Q: A phenylalanine on a helix, with tyrosines and lysines nearby, marks this site on a bacterial DUF2299 domain-containing protein. The binder is a 71-residue minibinder.

Target: MSKSITEEMVKDVIKEWARNKAENGEIIFDETFCGGKFVRYKTDKMTLLIPDNIEGKLSGWKRPDHYAYEIECNQTILNLMLTFSYTNISDETKKICEKLWNNFKMMPKMDTENSGDNYFRLCIYDANIKEYNEKEIYEAMDKLFYQMKGYEEFICYKLQKGKI

Starting binder: MTEIEKAQAEEIRENHYFLRYMIDNFLPDDEEAKEKLKALEKMVGVMPQAELIEIQKAFIEELEDQIEAQQ

Structure prediction before any mutation:
Amino acid sequence: MSKSITEEMVKDVIKEWARNKAENGEIIFDETFCGGKFVRYKTDKMTLLIPDNIEGKLSGWKRPDHYAYEIECNQTILNLMLTFSYTNISDETKKICEKLWNNFKMMPKMDTENSGDNYFRLCIYDANIKEYNEKEIYEAMDKLFYQMKGYEEFICYKLQKGKI
Amino acid sequence: MTEIEKAQAEEIRENHYFLRYMIDNFLPDDEEAKEKLKALEKMVGVMPQAELIEIQKAFIEELEDQIEAQQ
């Protein structure tokens, strides 16, 4: 028997899901990176491609991170997105982000926050949830996570083989 | 011992989702590929992990070649 939860509690369920994935070694989850309506995580493989800022420079998130997997729930739609922040990005790291963009983009290249901090979404996977309950949210998150994992592996394969 | 086995198990999982991604997005009507993926999934815990990884890698290359040929 699943119990409906309020929209306010959806973020907490997603954070618990992320803690479980991090405990299993599947993601890097620093809870201080969560902000507003977003739960954010990183992976070892993507972090190697898009490393953190050095020398104390901060991205649009006011952190050294130049990318995040971002999760949000807007009404009945649960989204998992791969987002770049170009603010203070090094030329070398920007070149990698542009290569990913040119070869794998699922969205127009536009500043998604319209904030001057230059946020760009490479891809989005979404799932409809009909009830705000923990079971449905966990199942949807697993589906989205593994879709995104396949995408990440495809990117890494193409780069490793020099095909892009 | 446990570190190597954990790494191999993670690679098997990653290769599985990579294969699924390729089939679902580029070869959605290839029922033979879908059945082969299901068969390999059943070999988890049955076949030595290193052997399963090598079979997965060969299958990845086969599917990638097919996808490139469509281009």

How do they meet?

A: That phenylalanine is the target's F154. Binder helix 1 lies against it and the target's Y146, G150 and Y151, while helix 3 meets the target's Y157 and offers acidic side chains to K158, K161 and K163. Every structure here, like every gain, loss or unchanged result, is computed rather than measured.

Q: With the starting binder as the reference, what does E to D at position 64, in helix 3, do?

A: Predicted affinity increases, and this variant becomes the reference. D64 keeps the contact with the target's Y157 and the salt bridges to K158 and K163, but no longer rests against K158. The shorter acid may hold its charge in place with less flexibility, though the contacts show no clear gain.

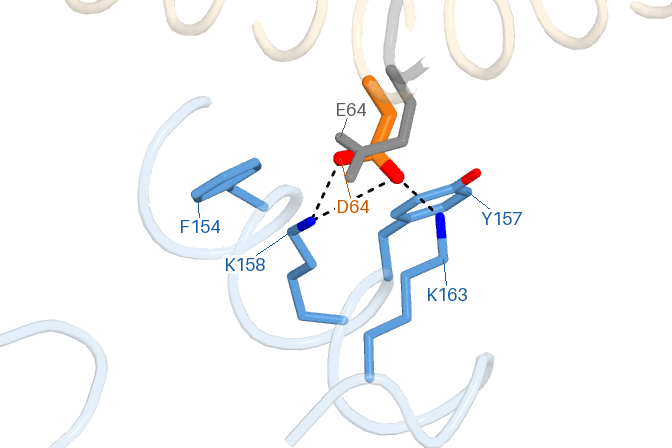
E to D at position 64, with the old side chain gray, the new one orange, and the target's F154, Y157, K158 and K163 blue. In every panel, a dashed line is a polar contact in that particular model; the discussion ignores those that don't recur across predictions.

Q: What about E to W at position 14 with F to Y at position 26, both in helix 1?

A: The pair is predicted to be deleterious. W14 still touches the target's K149 but gives up the salt bridges to K45 and K149, while Y26 meets F154 as F26 does. Losing those bridges may outweigh relief from the like charge of the target's E153, but neither swap is tested alone.

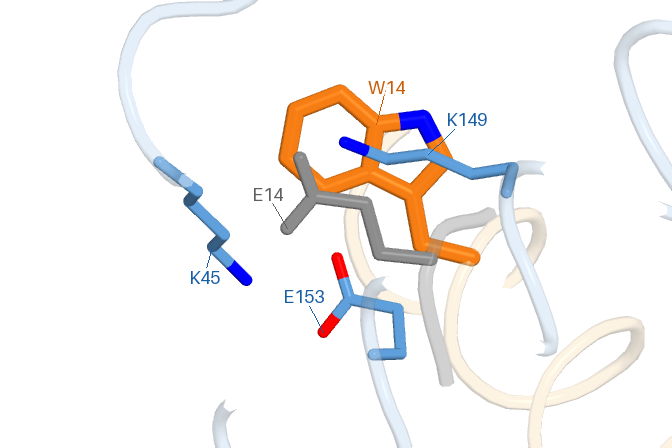
E to W at position 14, beside the target's K45, K149 and E153.

Q: And Y to W at position 17 with F to D at position 18, in the same helix?

A: Predicted binding is much weaker, and the variant cannot be placed reliably. In the reference, Y17 rests on the target's Y146, and F18 on E153, F154 and Y157. An acid facing E153 and two aromatic rings is a plausible problem, though W17 may contribute.

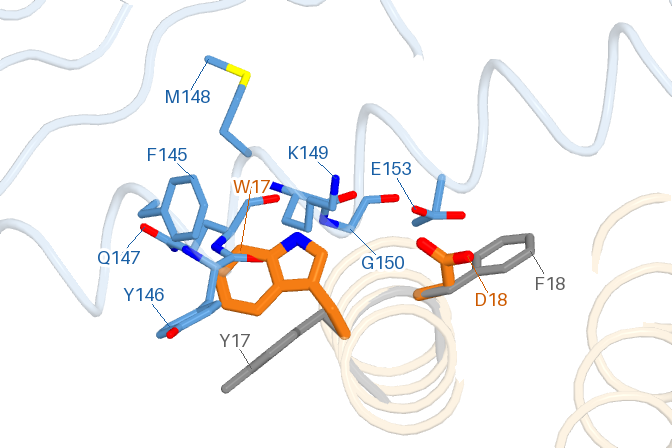
Y to W at position 17 and F to D at position 18, laid onto the reference pose near the target's Y146, K149, G150 and E153.

Q: How does Y to L at position 21, further along helix 1, fare?

A: It is a poorer predicted binder. Y21 covers the target's G150, Y151 and F154, whereas L21 meets Y146, K149, G150 and E153 in a shifted pose. The binder's D24 and N25 gain contacts, but E14 loses its bridge to the target's K45. Glycine has no side chain, so G150 may leave a space that a ring fills better.

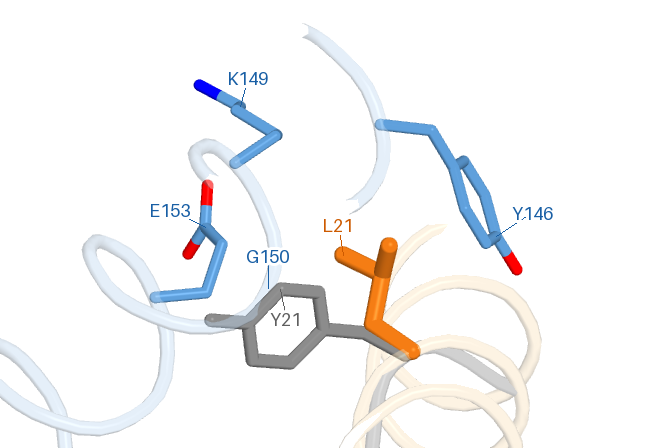
Y to L at position 21, with the old binder laid onto the new pose beside the target's Y146, K149, G150 and E153.

Q: What happens with Y to D at position 17?

A: Predicted affinity decreases. D17 only grazes the target's Y146, and the binder's E14 loses its bridge to K45 and its packing against E153. A short acid probably cannot replace the broad surface of a ring.

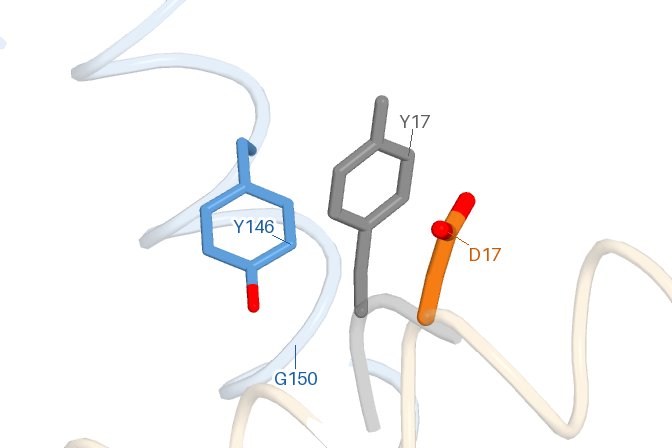
Y to D at position 17, near the target's Y146 and G150.

Q: And the opposite charge, Y to R at position 17?

A: That swap is predicted to be strongly deleterious, with no dependable pose to interpret. Since both charges do worse than tyrosine, its ring's contact with the target's Y146 seems to be what counts.

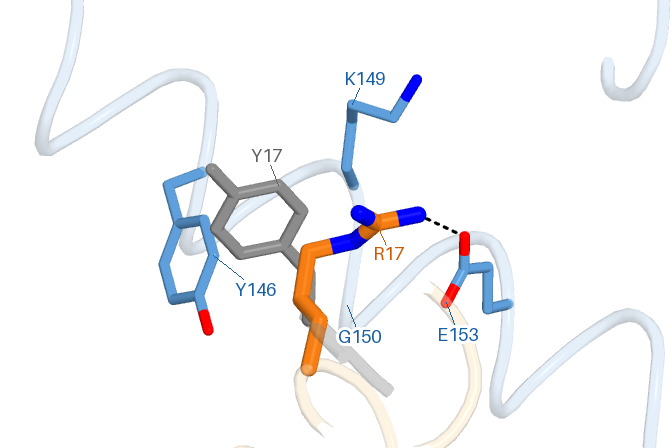
Y to R at position 17, with the target's Y146, K149, G150 and E153.

Q: What does F to L at position 18 do?

A: Predicted binding is stronger, so L18 joins D64 in the reference. Leucine touches the same target residues as phenylalanine: E153, F154 and Y157. Elsewhere, the binder's Y17 now reaches the target's K149, and its R20 lies against Y146 and hydrogen-bonds to it. The smaller hydrophobic side chain may let helix 1 settle more snugly.

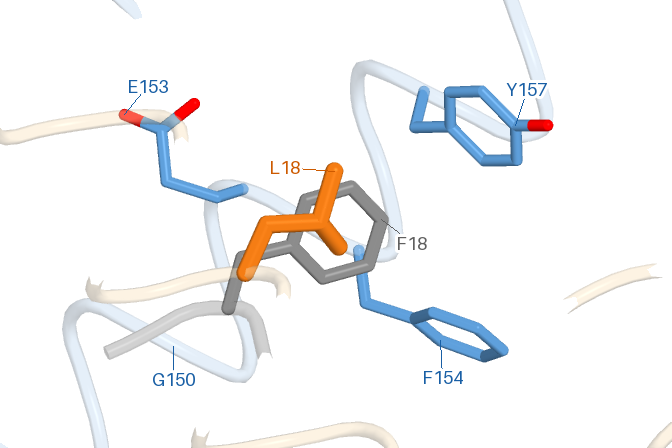
F to L at position 18, among the target's G150, E153, F154 and Y157.

Q: How about Y to W at position 21?

A: It is predicted to be neutral, and Y21 stays. W21 keeps the contacts with the target's G150, Y151 and F154, reaches M107 and hydrogen-bonds to Y125. The binder's R20 loses its hydrogen bond to Y146, however, so gains and losses may cancel.

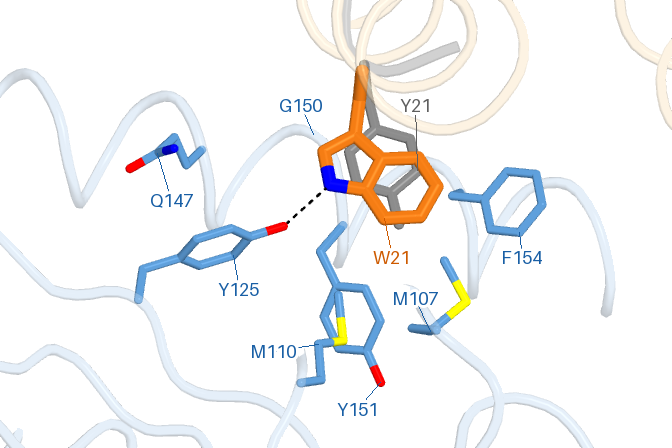
Y to W at position 21, with target residues including M107, Y125, G150, Y151 and F154.

Q: And D to V at position 24, also in helix 1?

A: Predicted affinity is about the same, and the swap is not kept. Neither side chain engages the target steadily. The binder's H16 picks up a contact with the target's Y146, to no evident benefit.

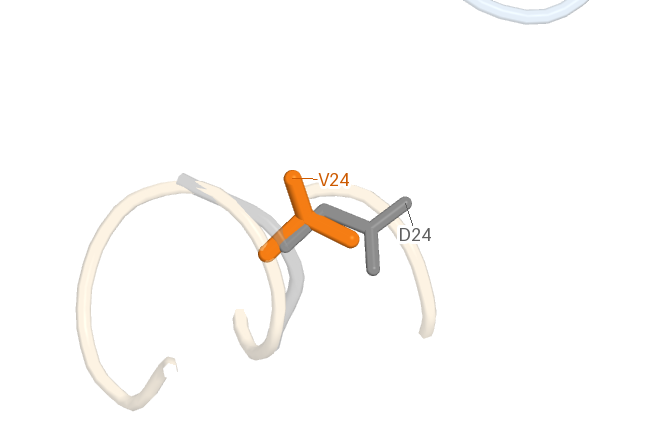
D to V at position 24, with no target residue close enough to draw.

Q: Back in helix 3, what about D to I at position 64?

A: Predicted affinity decreases sharply. In the current reference, D64 forms salt bridges with the target's K158, K161 and K163, whereas I64 retains only the contact with Y157. This suggests that the lysine cluster favors a negative charge here.

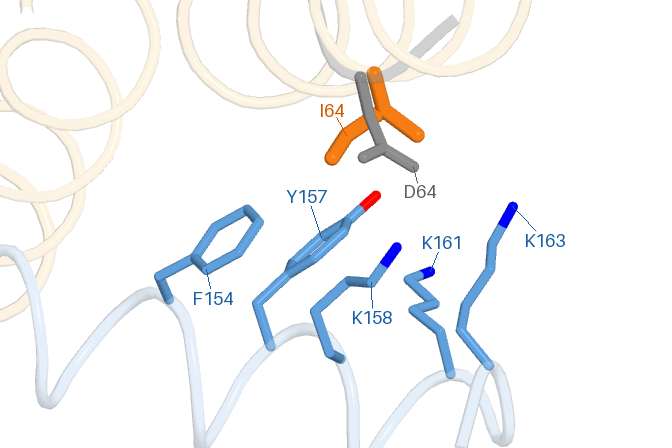
D to I at position 64, beside the target's F154, Y157, K158, K161 and K163.

Q: One helical turn away, what does I to V at position 60 do?

A: Predicted binding is essentially unchanged, so I60 remains. Both side chains lean on the target's Y157, and isoleucine's extra carbon appears to add little.

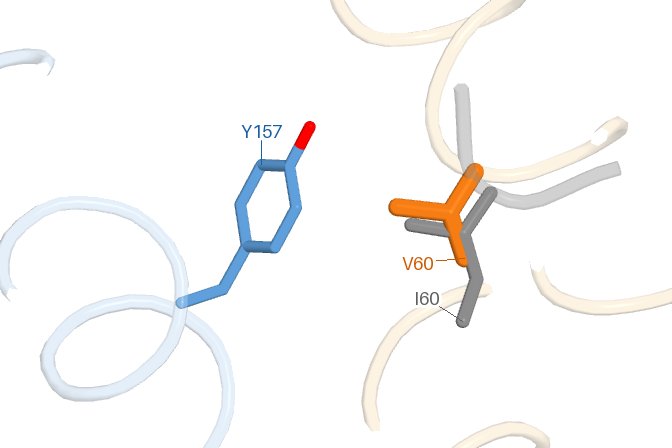
I to V at position 60, next to the target's Y157.

Q: What comes of H to W at position 16 with Y to N at position 21, in helix 1?

A: This is a far poorer predicted binder. H16 only brushes the target's Y146, and W16 finds no lasting contact. N21 still meets G150 but loses Y151 and F154. That lost packing is the likelier cause, although the two effects are not separated.

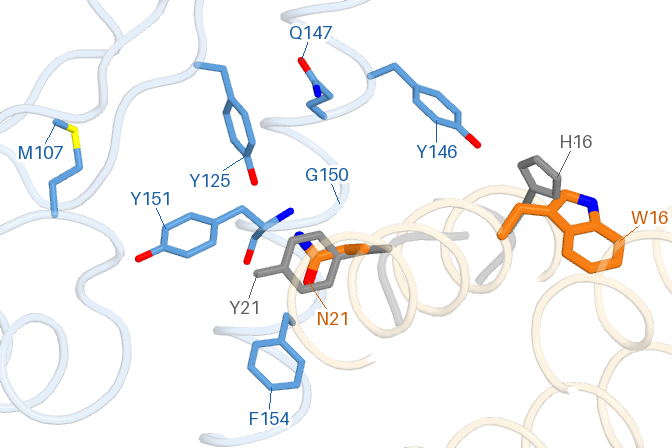
H to W at position 16 and Y to N at position 21, with target residues including Y146, G150, Y151 and F154.

Q: And L to I at position 18 with Y to L at position 21?

A: Predicted binding is far weaker, and no trustworthy pose emerges. Both original residues touch the target's F154. L21 is already unfavorable alone in an earlier reference, and isoleucine's branch near the backbone may fit poorly too, but its share is unknown.

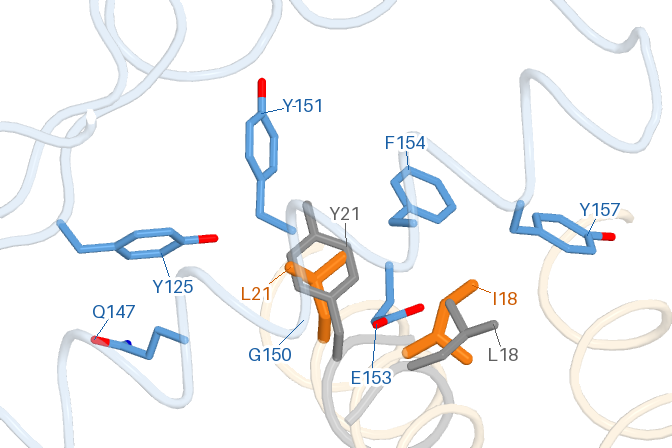
L to I at position 18 and Y to L at position 21, near the target's G150, Y151, E153, F154 and Y157.

Q: What about F to S at position 26?

A: The swap is predicted to be deleterious. F26 lies against the target's F154, while the small, polar S26 makes no consistent contact. It probably leaves part of that ring uncovered.

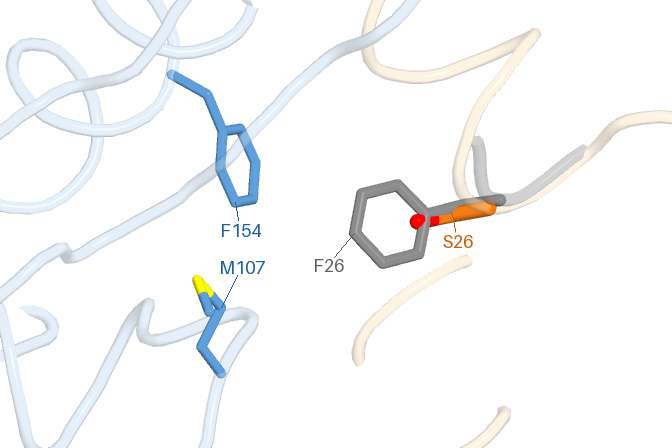
F to S at position 26, with the target's M107 and F154.

Q: How does R to F at position 20, in helix 1, turn out?

A: There is a large decrease in predicted affinity, and the binder's placement becomes uncertain. R20 both rests on the target's Y146 and hydrogen-bonds to it. Phenylalanine lacks arginine's flexible reach and polar tip, which may matter, but the cause is unclear without a pose.

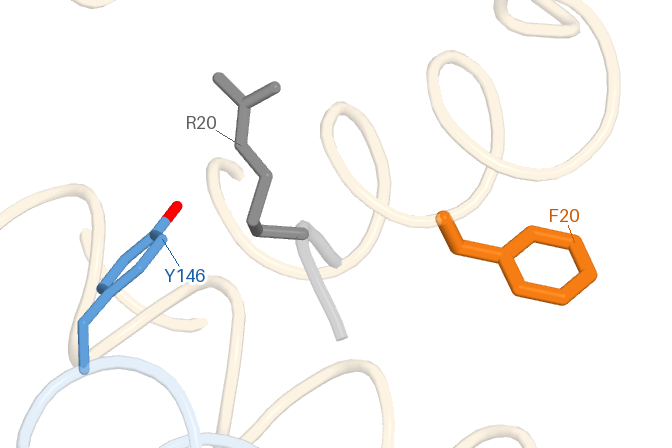
R to F at position 20, laid onto the reference pose beside the target's Y146.

Q: And L to K at position 18 with Y to V at position 21?

A: Together they are predicted to be strongly deleterious, again without a reliable pose. Lysine brings a charge to where leucine meets the target's F154 and Y157, and valine removes the ring over G150 and Y151. Either could disrupt the hydrophobic center of the interface.

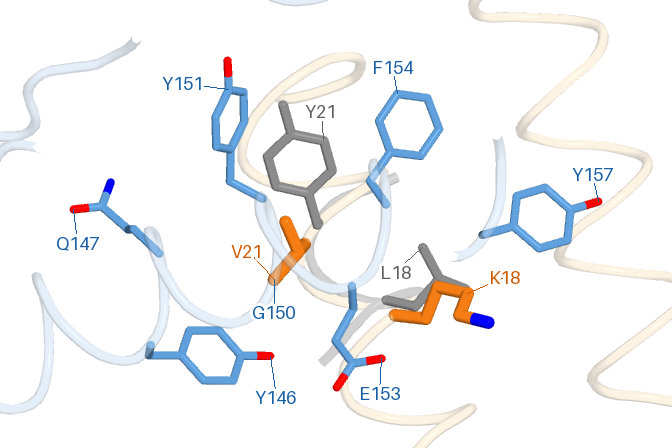
L to K at position 18 and Y to V at position 21, near the target's G150, Y151, E153, F154 and Y157.

Q: What about Y to F at position 21 in helix 1, with E to D at position 61 in helix 3?

A: The pair is predicted to be beneficial, and both swaps enter the reference. F21 keeps the target's G150, Y151 and F154 and adds M106. D61 preserves the hydrogen bond to Y157, but loses the packing against it and the bridge to K161. The binder's R20 also loses its hydrogen bond to Y146. A ring without a hydroxyl may suit the nonpolar surface near M106, but neither swap can be credited alone.

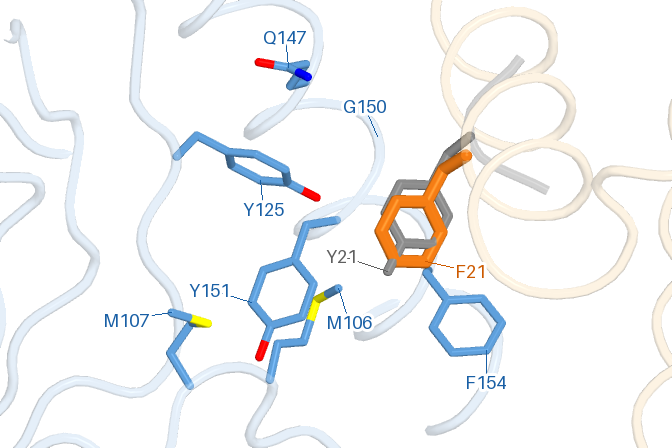
Y to F at position 21, with target residues including M106, G150, Y151 and F154.

Q: And F to Y at position 21 with D to Y at position 64?

A: Predicted binding is weaker, so the reference stands. Y21 loses the target's M106, though the binder's R20 regains its hydrogen bond. Y64 spreads across the target's F154, Y157, K158 and K163 but forms no salt bridges, and the binder's E68 loses its bridge to K158. Added packing apparently fails to make up for lost charge pairing, though the swap at position 21 may contribute.

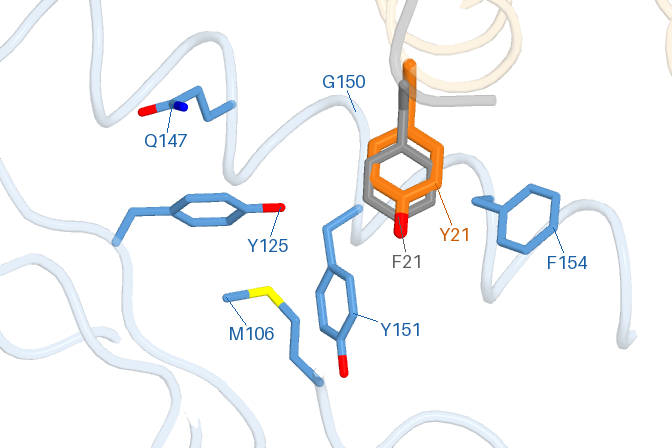
F to Y at position 21, near the target's M106, Y125, G150, Y151 and F154.

Q: Which variant ranks best overall?

A: It is the one combining F to L at position 18, Y to F at position 21, and E to D at positions 61 and 64. It is a far better predicted binder than the start, and its interface is modelled with confidence.

Sequence: MTEIEKAQAEEIRENHYLLRFMIDNFLPDDEEAKEKLKALEKMVGVMPQAELIEIQKAFIDELDDQIEAQQ

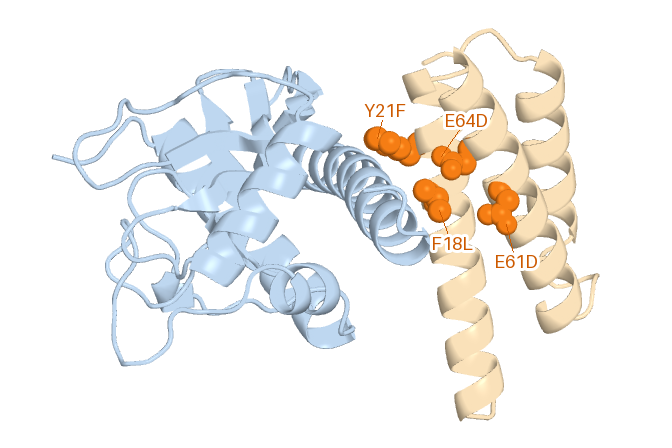
The whole final complex, with the target pale blue, the binder pale orange, and side chains that differ from the start as orange spheres.

Q: So what does this target want from a binder?

A: The predictions favor a hydrophobic center over the target's G150, Y151 and F154. That means leucine at binder position 18 and an aromatic ring at 21, phenylalanine in the best variant, supported by M22 and F26. Beside the target's Y146, they favor the binder's Y17 and R20.

Around that center, they favor acids facing the target's lysines: E14 toward K45, and D64, backed by E68, toward the cluster around K158. The target's Y157 takes a hydrogen bond from an acid at binder position 61 and accepts isoleucine or valine at 60.

The predictions argue against a charge at binder position 17, a non-aromatic residue at 21, phenylalanine at 20, serine at 26 and removing the acid at 64. Charges at 18 and tryptophan at 14 also look unfavorable, though that evidence comes only from paired swaps.